# A nanobody against a Rhodococcus three-helix bundle

The target is a three-helix bundle dimerization domain-containing protein from an unclassified Rhodococcus, possibly just one domain of it: MSPEEEQRQIKLVVDRLSLRYPEKTYAQVSDAVARAYGGFAGGRIRDFIPLLVERHADQELARAVVPVRP

The starting binder is a nanobody (VHH), numbered sequentially along its chain: QVQLVESGGGLVQAGGSLRLSCAASERILSFEAMGWFRQAPGKEREFVAAILVADGRTSYADSVKGRFTISRDNNKNTISLQMNSLKPEDTAVYYCAAPSRRYEGGRLQQTVHWGQGTQVTVSS

A model of the two together, with the target as the first chain:
Amino acid sequence: MSPEEEQRQIKLVVDRLSLRYPEKTYAQVSDAVARAYGGFAGGRIRDFIPLLVERHADQELARAVVPVRP
Amino acid sequence: QVQLVESGGGLVQAGGSLRLSCAASERILSFEAMGWFRQAPGKEREFVAAILVADGRTSYADSVKGRFTISRDNNKNTISLQMNSLKPEDTAVYYCAAPSRRYEGGRLQQTVHWGQGTQVTVSS
């Protein structure tokens, strides 16, 4: 998968999660996606990354909707 | 030490169906995702489909959307690929794959475990 296609897939993740979490701003969703994406800086096989990023960002955003207060 | 073994390949006429299976040597819940890749003679290996093991969310290459369905069975430690409406251009060796990550030097490093592959041949 090209770097350009990978970036396009990550933007689609932000779009999907924004629809799933309408109470969150675009910036909040985009930031959660960026944090998840930063964890996958390496690797030769990157085709799983958009799916994994979506899962990790979804988990983060879900916790903030029903927070566990420290 | 992870072993992935594909099965279910074969010869089928165009328009037909096949179901591939991939058995894992350990519980598939130990992986975040699993998937299928394929490689035709003289071509690079290409992504086909992936599934998040815990929640079942899927992703597909555009060339197979609507024709192929990936699924998992945690009790049998398998993933499967149902391939419908097969075309001659689907002819390839199909590989099961599972990414794994380990923390190394303060960074997550990804490796991919591969199966041996199973041949799918679609005749016109």

## The site

On the target, a loop carrying Ile45 and Asp47 leads into a helix displaying Phe48, Leu51 and Leu52, then Glu54, Arg55, His56 and Asp58. Phe40 lies nearby. The binder's framework meets the loop, while its three CDRs spread over the helical surface.

The structures and binding effects described here, however plausible, are all computed rather than measured. Each step edits the reference, the best design so far, and is compared with it.

## CDR2 and the edge of CDR3

The first step, L52E in CDR2, appears to impair predicted binding severely. The binder's Leu52 rests against the target's Leu51 and Arg55, but with glutamate there the complex has no reliable pose. An acid beside an arginine looks attractive, yet this one may be too long to place its charge well.

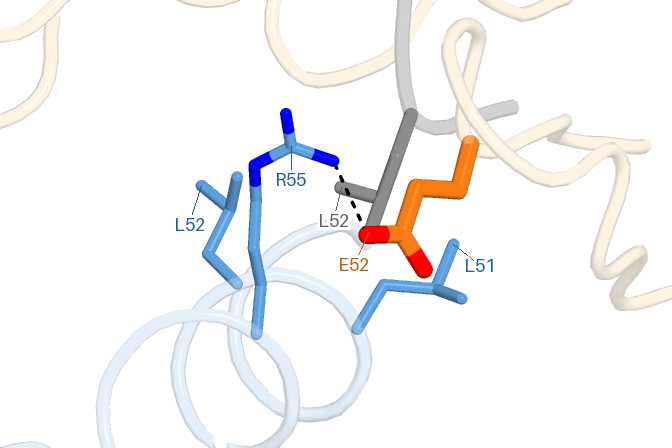
L52E beside target Leu51, Leu52 and Arg55, with the old side chain gray, the new one orange and target residues blue. Throughout, dashed lines are the polar contacts of just the one model drawn; only those that persist from model to model count as bonds in the text.

With R57D in place, also in CDR2, the binder is predicted to fall far short of the reference. Its Arg57 lies against the target's Leu51 and forms salt bridges with Glu54 and Asp58, despite the like charge of target Arg20 nearby. Aspartate leaves the pose uncertain, plausibly because it replaces attraction to those acids with repulsion.

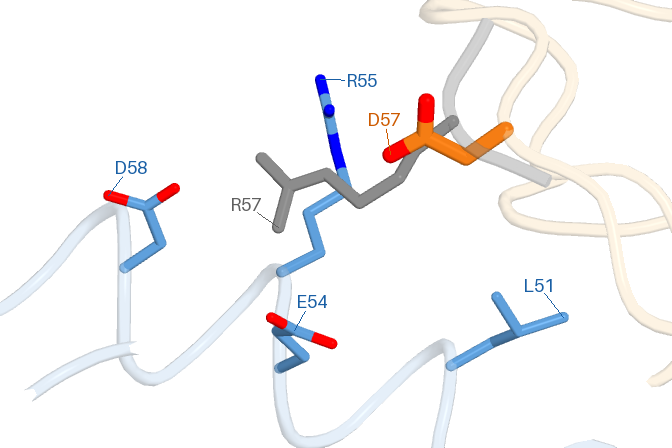
R57D with target Leu51, Glu54, Arg55 and Asp58.

Put simply, R107K in CDR3 leaves the modelled binder sticking much as before. Arginine only grazes the target's Ala41, and lysine finds no lasting partner, so the position seems peripheral. Small shifts elsewhere, including loss of the bridge from binder Arg57 to target Glu54, have little net effect. The starting design remains the reference.

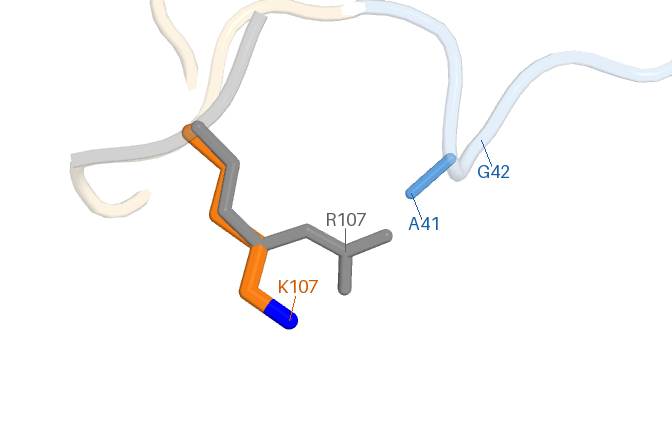
R107K near target Ala41 and Gly42.

L52D in CDR2 appears to improve predicted binding. Aspartate keeps leucine's packing against the target's Leu51 and Arg55 and adds a salt bridge to Arg55. The binder's Asp55 also settles against that arginine, and its Gln110 gains a hydrogen bond to the backbone of target Ile45, although Ser59 eases away from target Leu51.

Glutamate carries the same charge with one more methylene, so reach probably separates the two acids. Aspartate branches at the same carbon as leucine and may deliver its charge within much the same space. L52D is carried forward in the new reference.

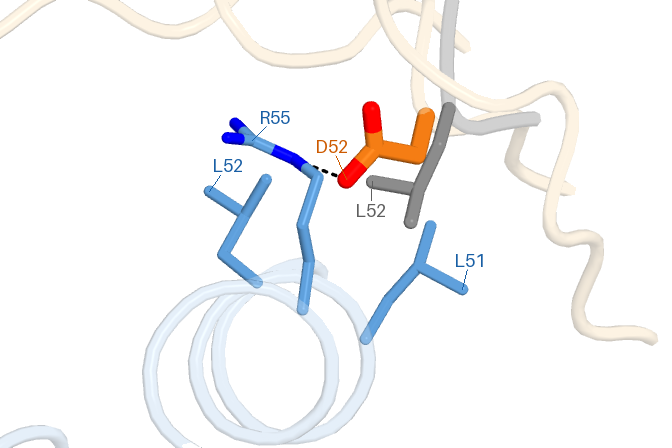
L52D with target Leu51, Leu52 and Arg55.

## The polar rim and the target's loop

With E32N in CDR1, the binder underperforms the reference in the prediction. Its Glu32 packs against the target's Leu52, pairs with Arg55 and hydrogen-bonds to His56. Asparagine retains the leucine contact but offers Arg55 only a neutral hydrogen bond and misses His56. Both charge and length may matter.

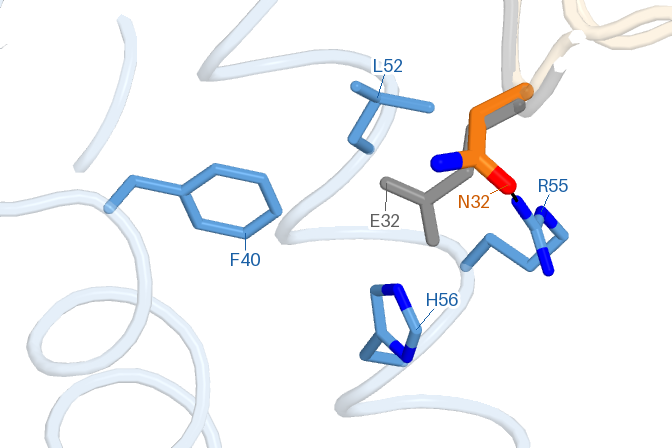
E32N among target Phe40, Leu52, Arg55 and His56.

The CDR3 edit R101T is expected to loosen the binder's hold. Arg101 reaches the target's Phe40 and hydrogen-bonds to the backbone of Gly39, whereas threonine, presumably too short, makes no steady contact. A new bond from binder Gln110 to the backbone of target Arg44 does not make up the difference.

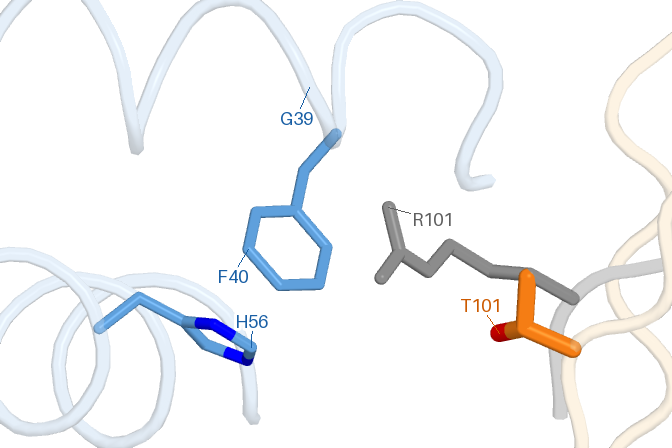
R101T with target Gly39, Phe40 and His56.

R57G in CDR2 appears to weaken computed binding greatly. In this reference, the binder's Arg57 packs against target Leu51 and Glu54 and bridges to Glu54 and Asp58. Glycine merely brushes Leu51, and binder Asp55 loses its packing on target Arg55. Since glycine brings no repelling charge, losing the arginine seems costly in itself.

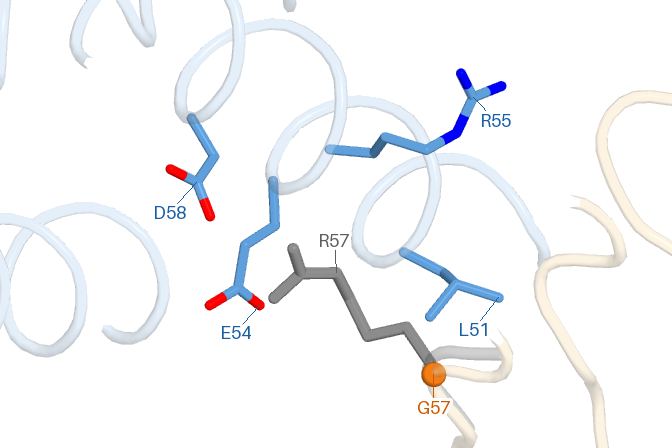
R57G with target Leu51, Glu54, Arg55 and Asp58.

With Q110R in CDR3, the modelled binder does worse than the reference. Gln110 lies against the target's Gly43 and hydrogen-bonds to the Ile45 backbone. Arginine leaves these for target Phe40, while the binder's Arg101 loses its own contact with that ring. The new contact may therefore just displace an existing one.

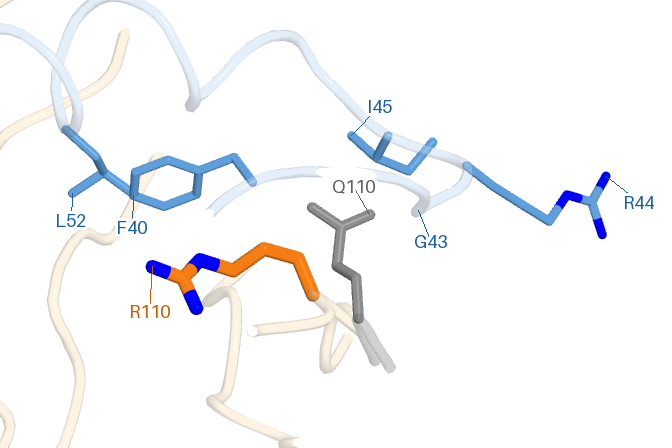
Q110R with target Phe40, Gly43, Arg44, Ile45 and Leu52.

## Around the target's Phe48 and Arg55

Put simply, G35D at the end of CDR1 makes the binder stick far less tightly in the prediction. Gly35 makes only glancing contact with the target's Phe48, which is surrounded by the binder's Ala33, Phe37, Ala50, Ala97 and Pro99. Aspartate yields no dependable pose, probably because it pushes both bulk and charge into a nonpolar pocket.

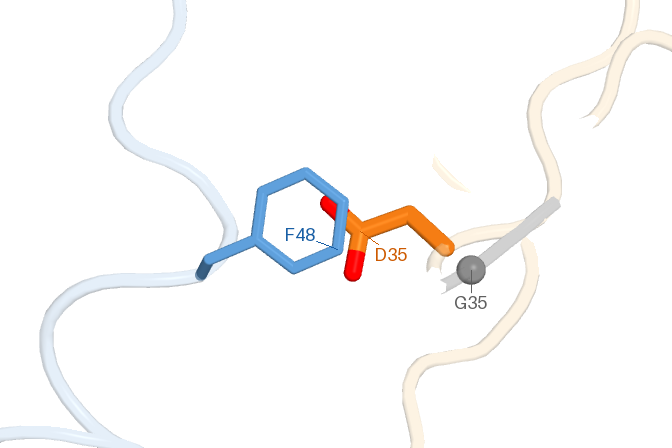
G35D beside target Phe48, with the variant laid onto the earlier design's pose.

T58R in CDR2 appears to have no real effect on predicted binding. Threonine and arginine alike only skim the target's Leu51, suggesting that this side chain points mostly away from the interface. The bond from binder Gln110 to target Ile45 disappears without evident cost. The edit is not kept.

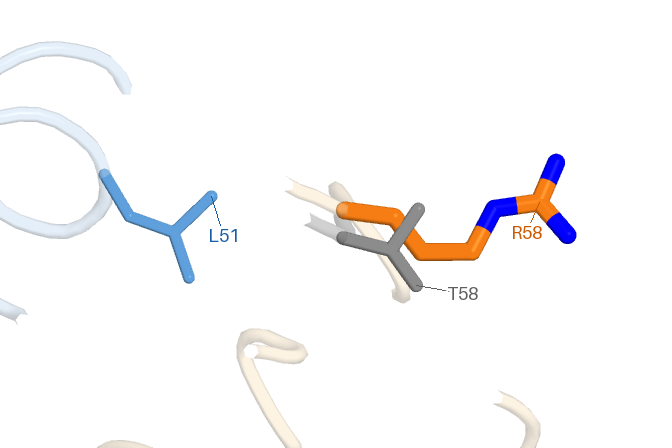
T58R near target Leu51.

With E32R in CDR1, the binder is predicted to trail the reference badly. Glutamate's contacts with the target's Leu52, Arg55 and His56 give way to a backbone hydrogen bond with Arg55. Reversing the charge costs more than removing it with asparagine, as would be expected beside a positive target residue.

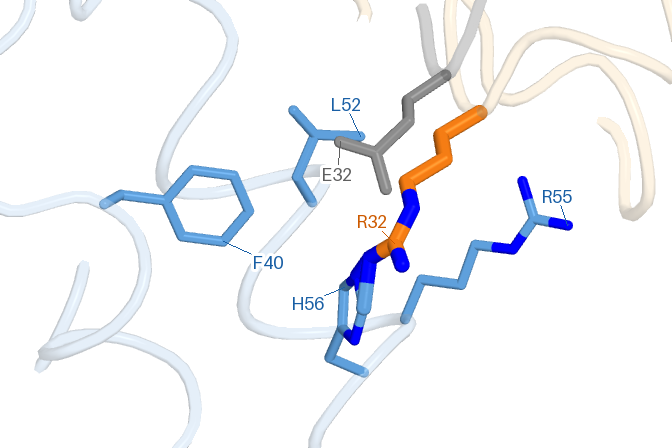
E32R among target Phe40, Leu52, Arg55 and His56.

G35P in CDR1 makes the modelled grip much weaker. Proline presses against the target's Phe48 more fully than glycine does, but binder Ala50 loses contact with that ring and Arg57 no longer packs on target Glu54. Proline may also strain the backbone. With aspartate faring poorly too, glycine's contribution is probably the room it leaves.

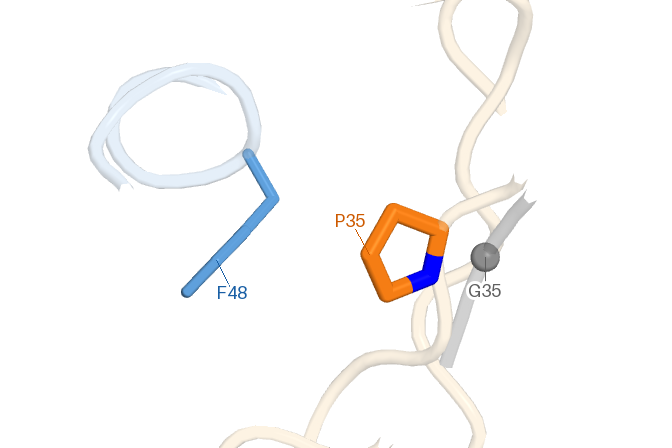
G35P beside target Phe48.

## The length of CDR2

D55N appears to leave predicted binding unchanged, and the reference stands. The binder's Asp55 packs against the target's Arg55 without a salt bridge, and asparagine touches it more lightly. Binder Glu32 gains a backbone hydrogen bond with that arginine, while Gln110 loses its bond to target Ile45. The charge at binder position 55 seems dispensable.

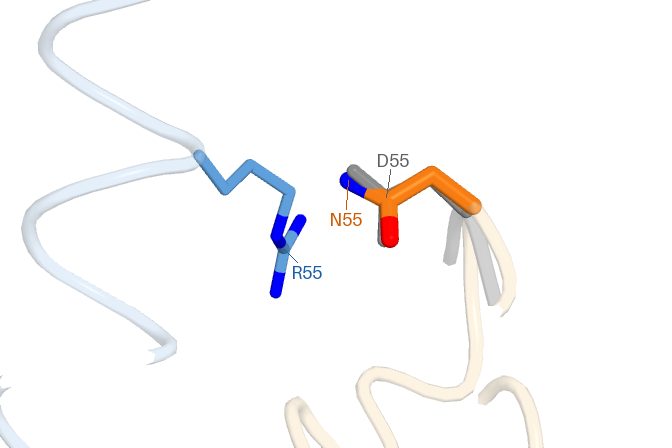
D55N beside target Arg55.

With R57I in place, the binder performs far below the reference in the prediction. Isoleucine just grazes the target's Arg20 and Leu51 and cannot replace the salt bridges to Glu54 and Asp58. Binder Asp55 slips off target Arg55, and new contacts from Glu32 and Arg101 do not compensate. Acidic, minimal and hydrophobic replacements all lose heavily, which points to a need for a long, positive side chain.

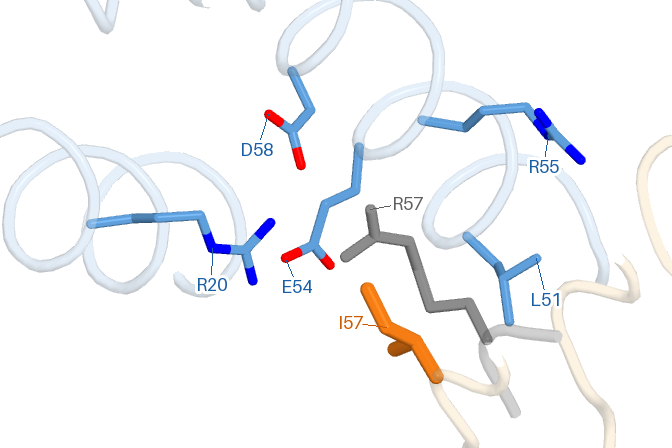
R57I with target Arg20, Leu51, Glu54, Arg55 and Asp58.

S59F is expected to make the binder stick less tightly. Serine lightly touches the target's Leu51, whereas phenylalanine reaches Met1 and Gln9. Binder Arg101 gains a hydrogen bond to target His56, but Asp55 loses its packing on target Arg55. The bulky ring may be nudging CDR2 out of position.

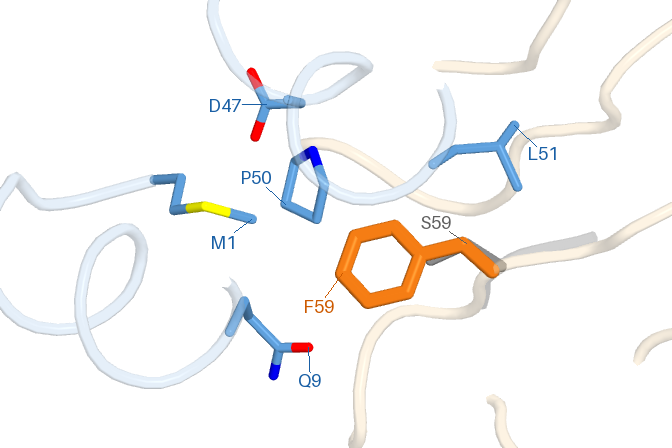
S59F with target Met1, Gln9, Asp47, Pro50 and Leu51.

## CDR3 and the target's Phe40

Q110N appears to impair computed binding. Asparagine keeps the amide but is a methylene shorter than glutamine. It loses the bond to the target's Ile45 backbone and makes only faint contact with Phe40, Gly42 and Gly43, seemingly too short to settle anywhere. Binder Arg57 also stops packing on target Glu54.

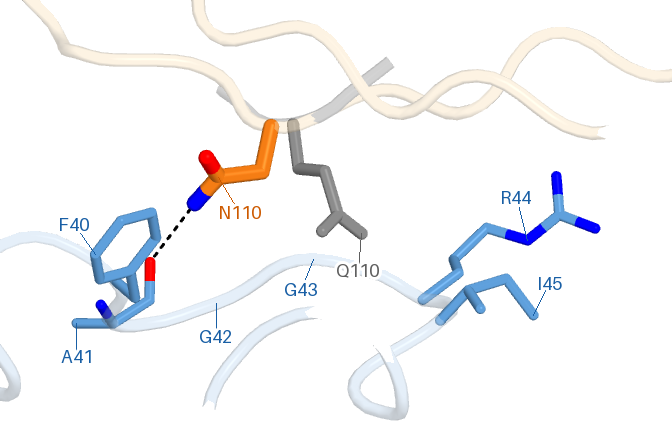
Q110N with the target stretch from Phe40 to Ile45.

With Q110Y in place, the binder is predicted to match the reference. Tyrosine also gives up the Ile45 bond, but packs against target Phe40 and Ile49. Elsewhere, binder Leu108 meets target Gly39 and Arg101 bonds to His56, while Arg57 loses its packing on Glu54. Aromatic packing can apparently stand in for glutamine's contacts, as arginine and asparagine cannot. With no gain, Gln110 stays.

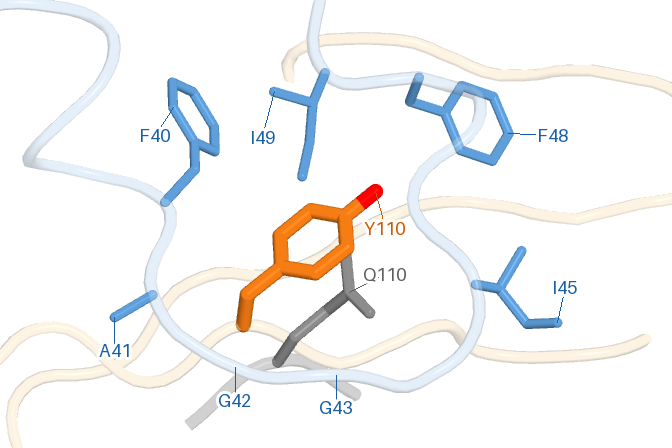
Q110Y with target Phe40, Ala41, Gly42, Gly43, Ile45, Phe48 and Ile49.

Put simply, P99R makes the binder stick more tightly in the prediction. Proline touches only the target's Phe48, while arginine extends across Phe40, Phe48 and Leu52. Its long aliphatic stem and flat guanidinium group can both lie against aromatic rings, which may explain the gain. That gain comes even though binder Glu32 loses its polar bonds to target Arg55 and His56, and Arg57 its packing on Glu54. P99R joins the reference.

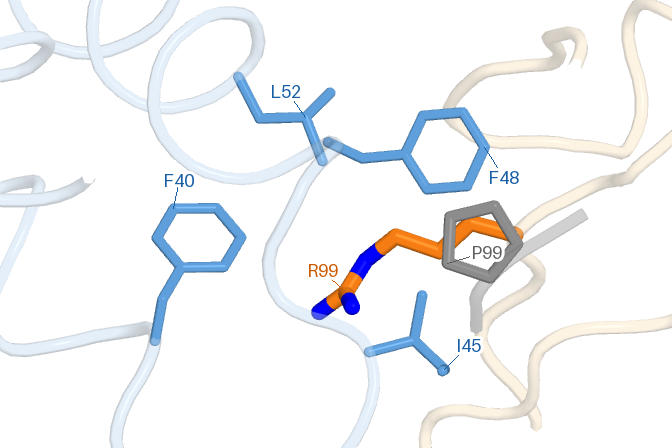
P99R with target Phe40, Ile45, Phe48 and Leu52.

## The whole interface

The best design combines L52D and P99R, and is predicted to bind far better than the start, with a confidently modelled interface: QVQLVESGGGLVQAGGSLRLSCAASERILSFEAMGWFRQAPGKEREFVAAIDVADGRTSYADSVKGRFTISRDNNKNTISLQMNSLKPEDTAVYYCAARSRRYEGGRLQQTVHWGQGTQVTVSS

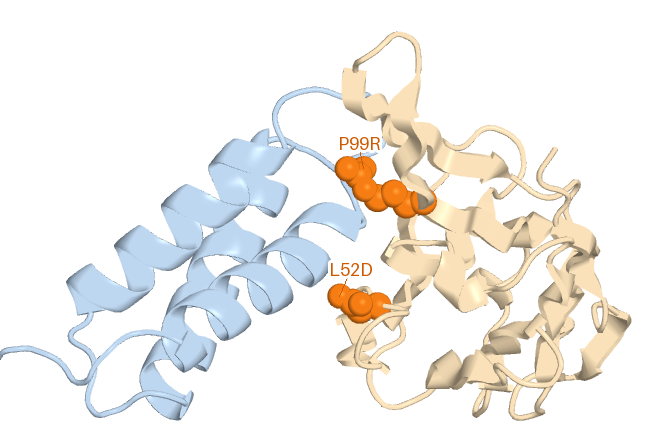
The final complex, with the target pale blue, the binder pale orange and side chains that differ from the start as orange spheres.

The predictions favor a roomy, nonpolar pocket for the target's Phe48, lined by the binder's Ala33, Phe37, Ala50 and Ala97, with glycine at 35. Arg99 extends the coverage to target Phe40 and Leu52. Binder Phe37, Val112 and Trp114 cover target Ile45, Phe47 rests on target Asp47, and Asp62 pairs with target Arg8, although no step tests these.

Along the helix, they favor complementary charges of the right length: a short acid at binder position 52 for target Arg55, and arginine at 57 for the acidic patch around Asp58. Glutamate is preferred at binder position 32, arginine at 101 and glutamine or tyrosine at 110, though all were tested before P99R altered the contacts. Binder positions 55, 58 and 107 tolerate the changes tried.

They disfavor glutamate at binder position 52, any loss of Arg57, a positive charge at 32, a bulky ring at 59, and filling the space that Gly35 leaves for the target's Phe48.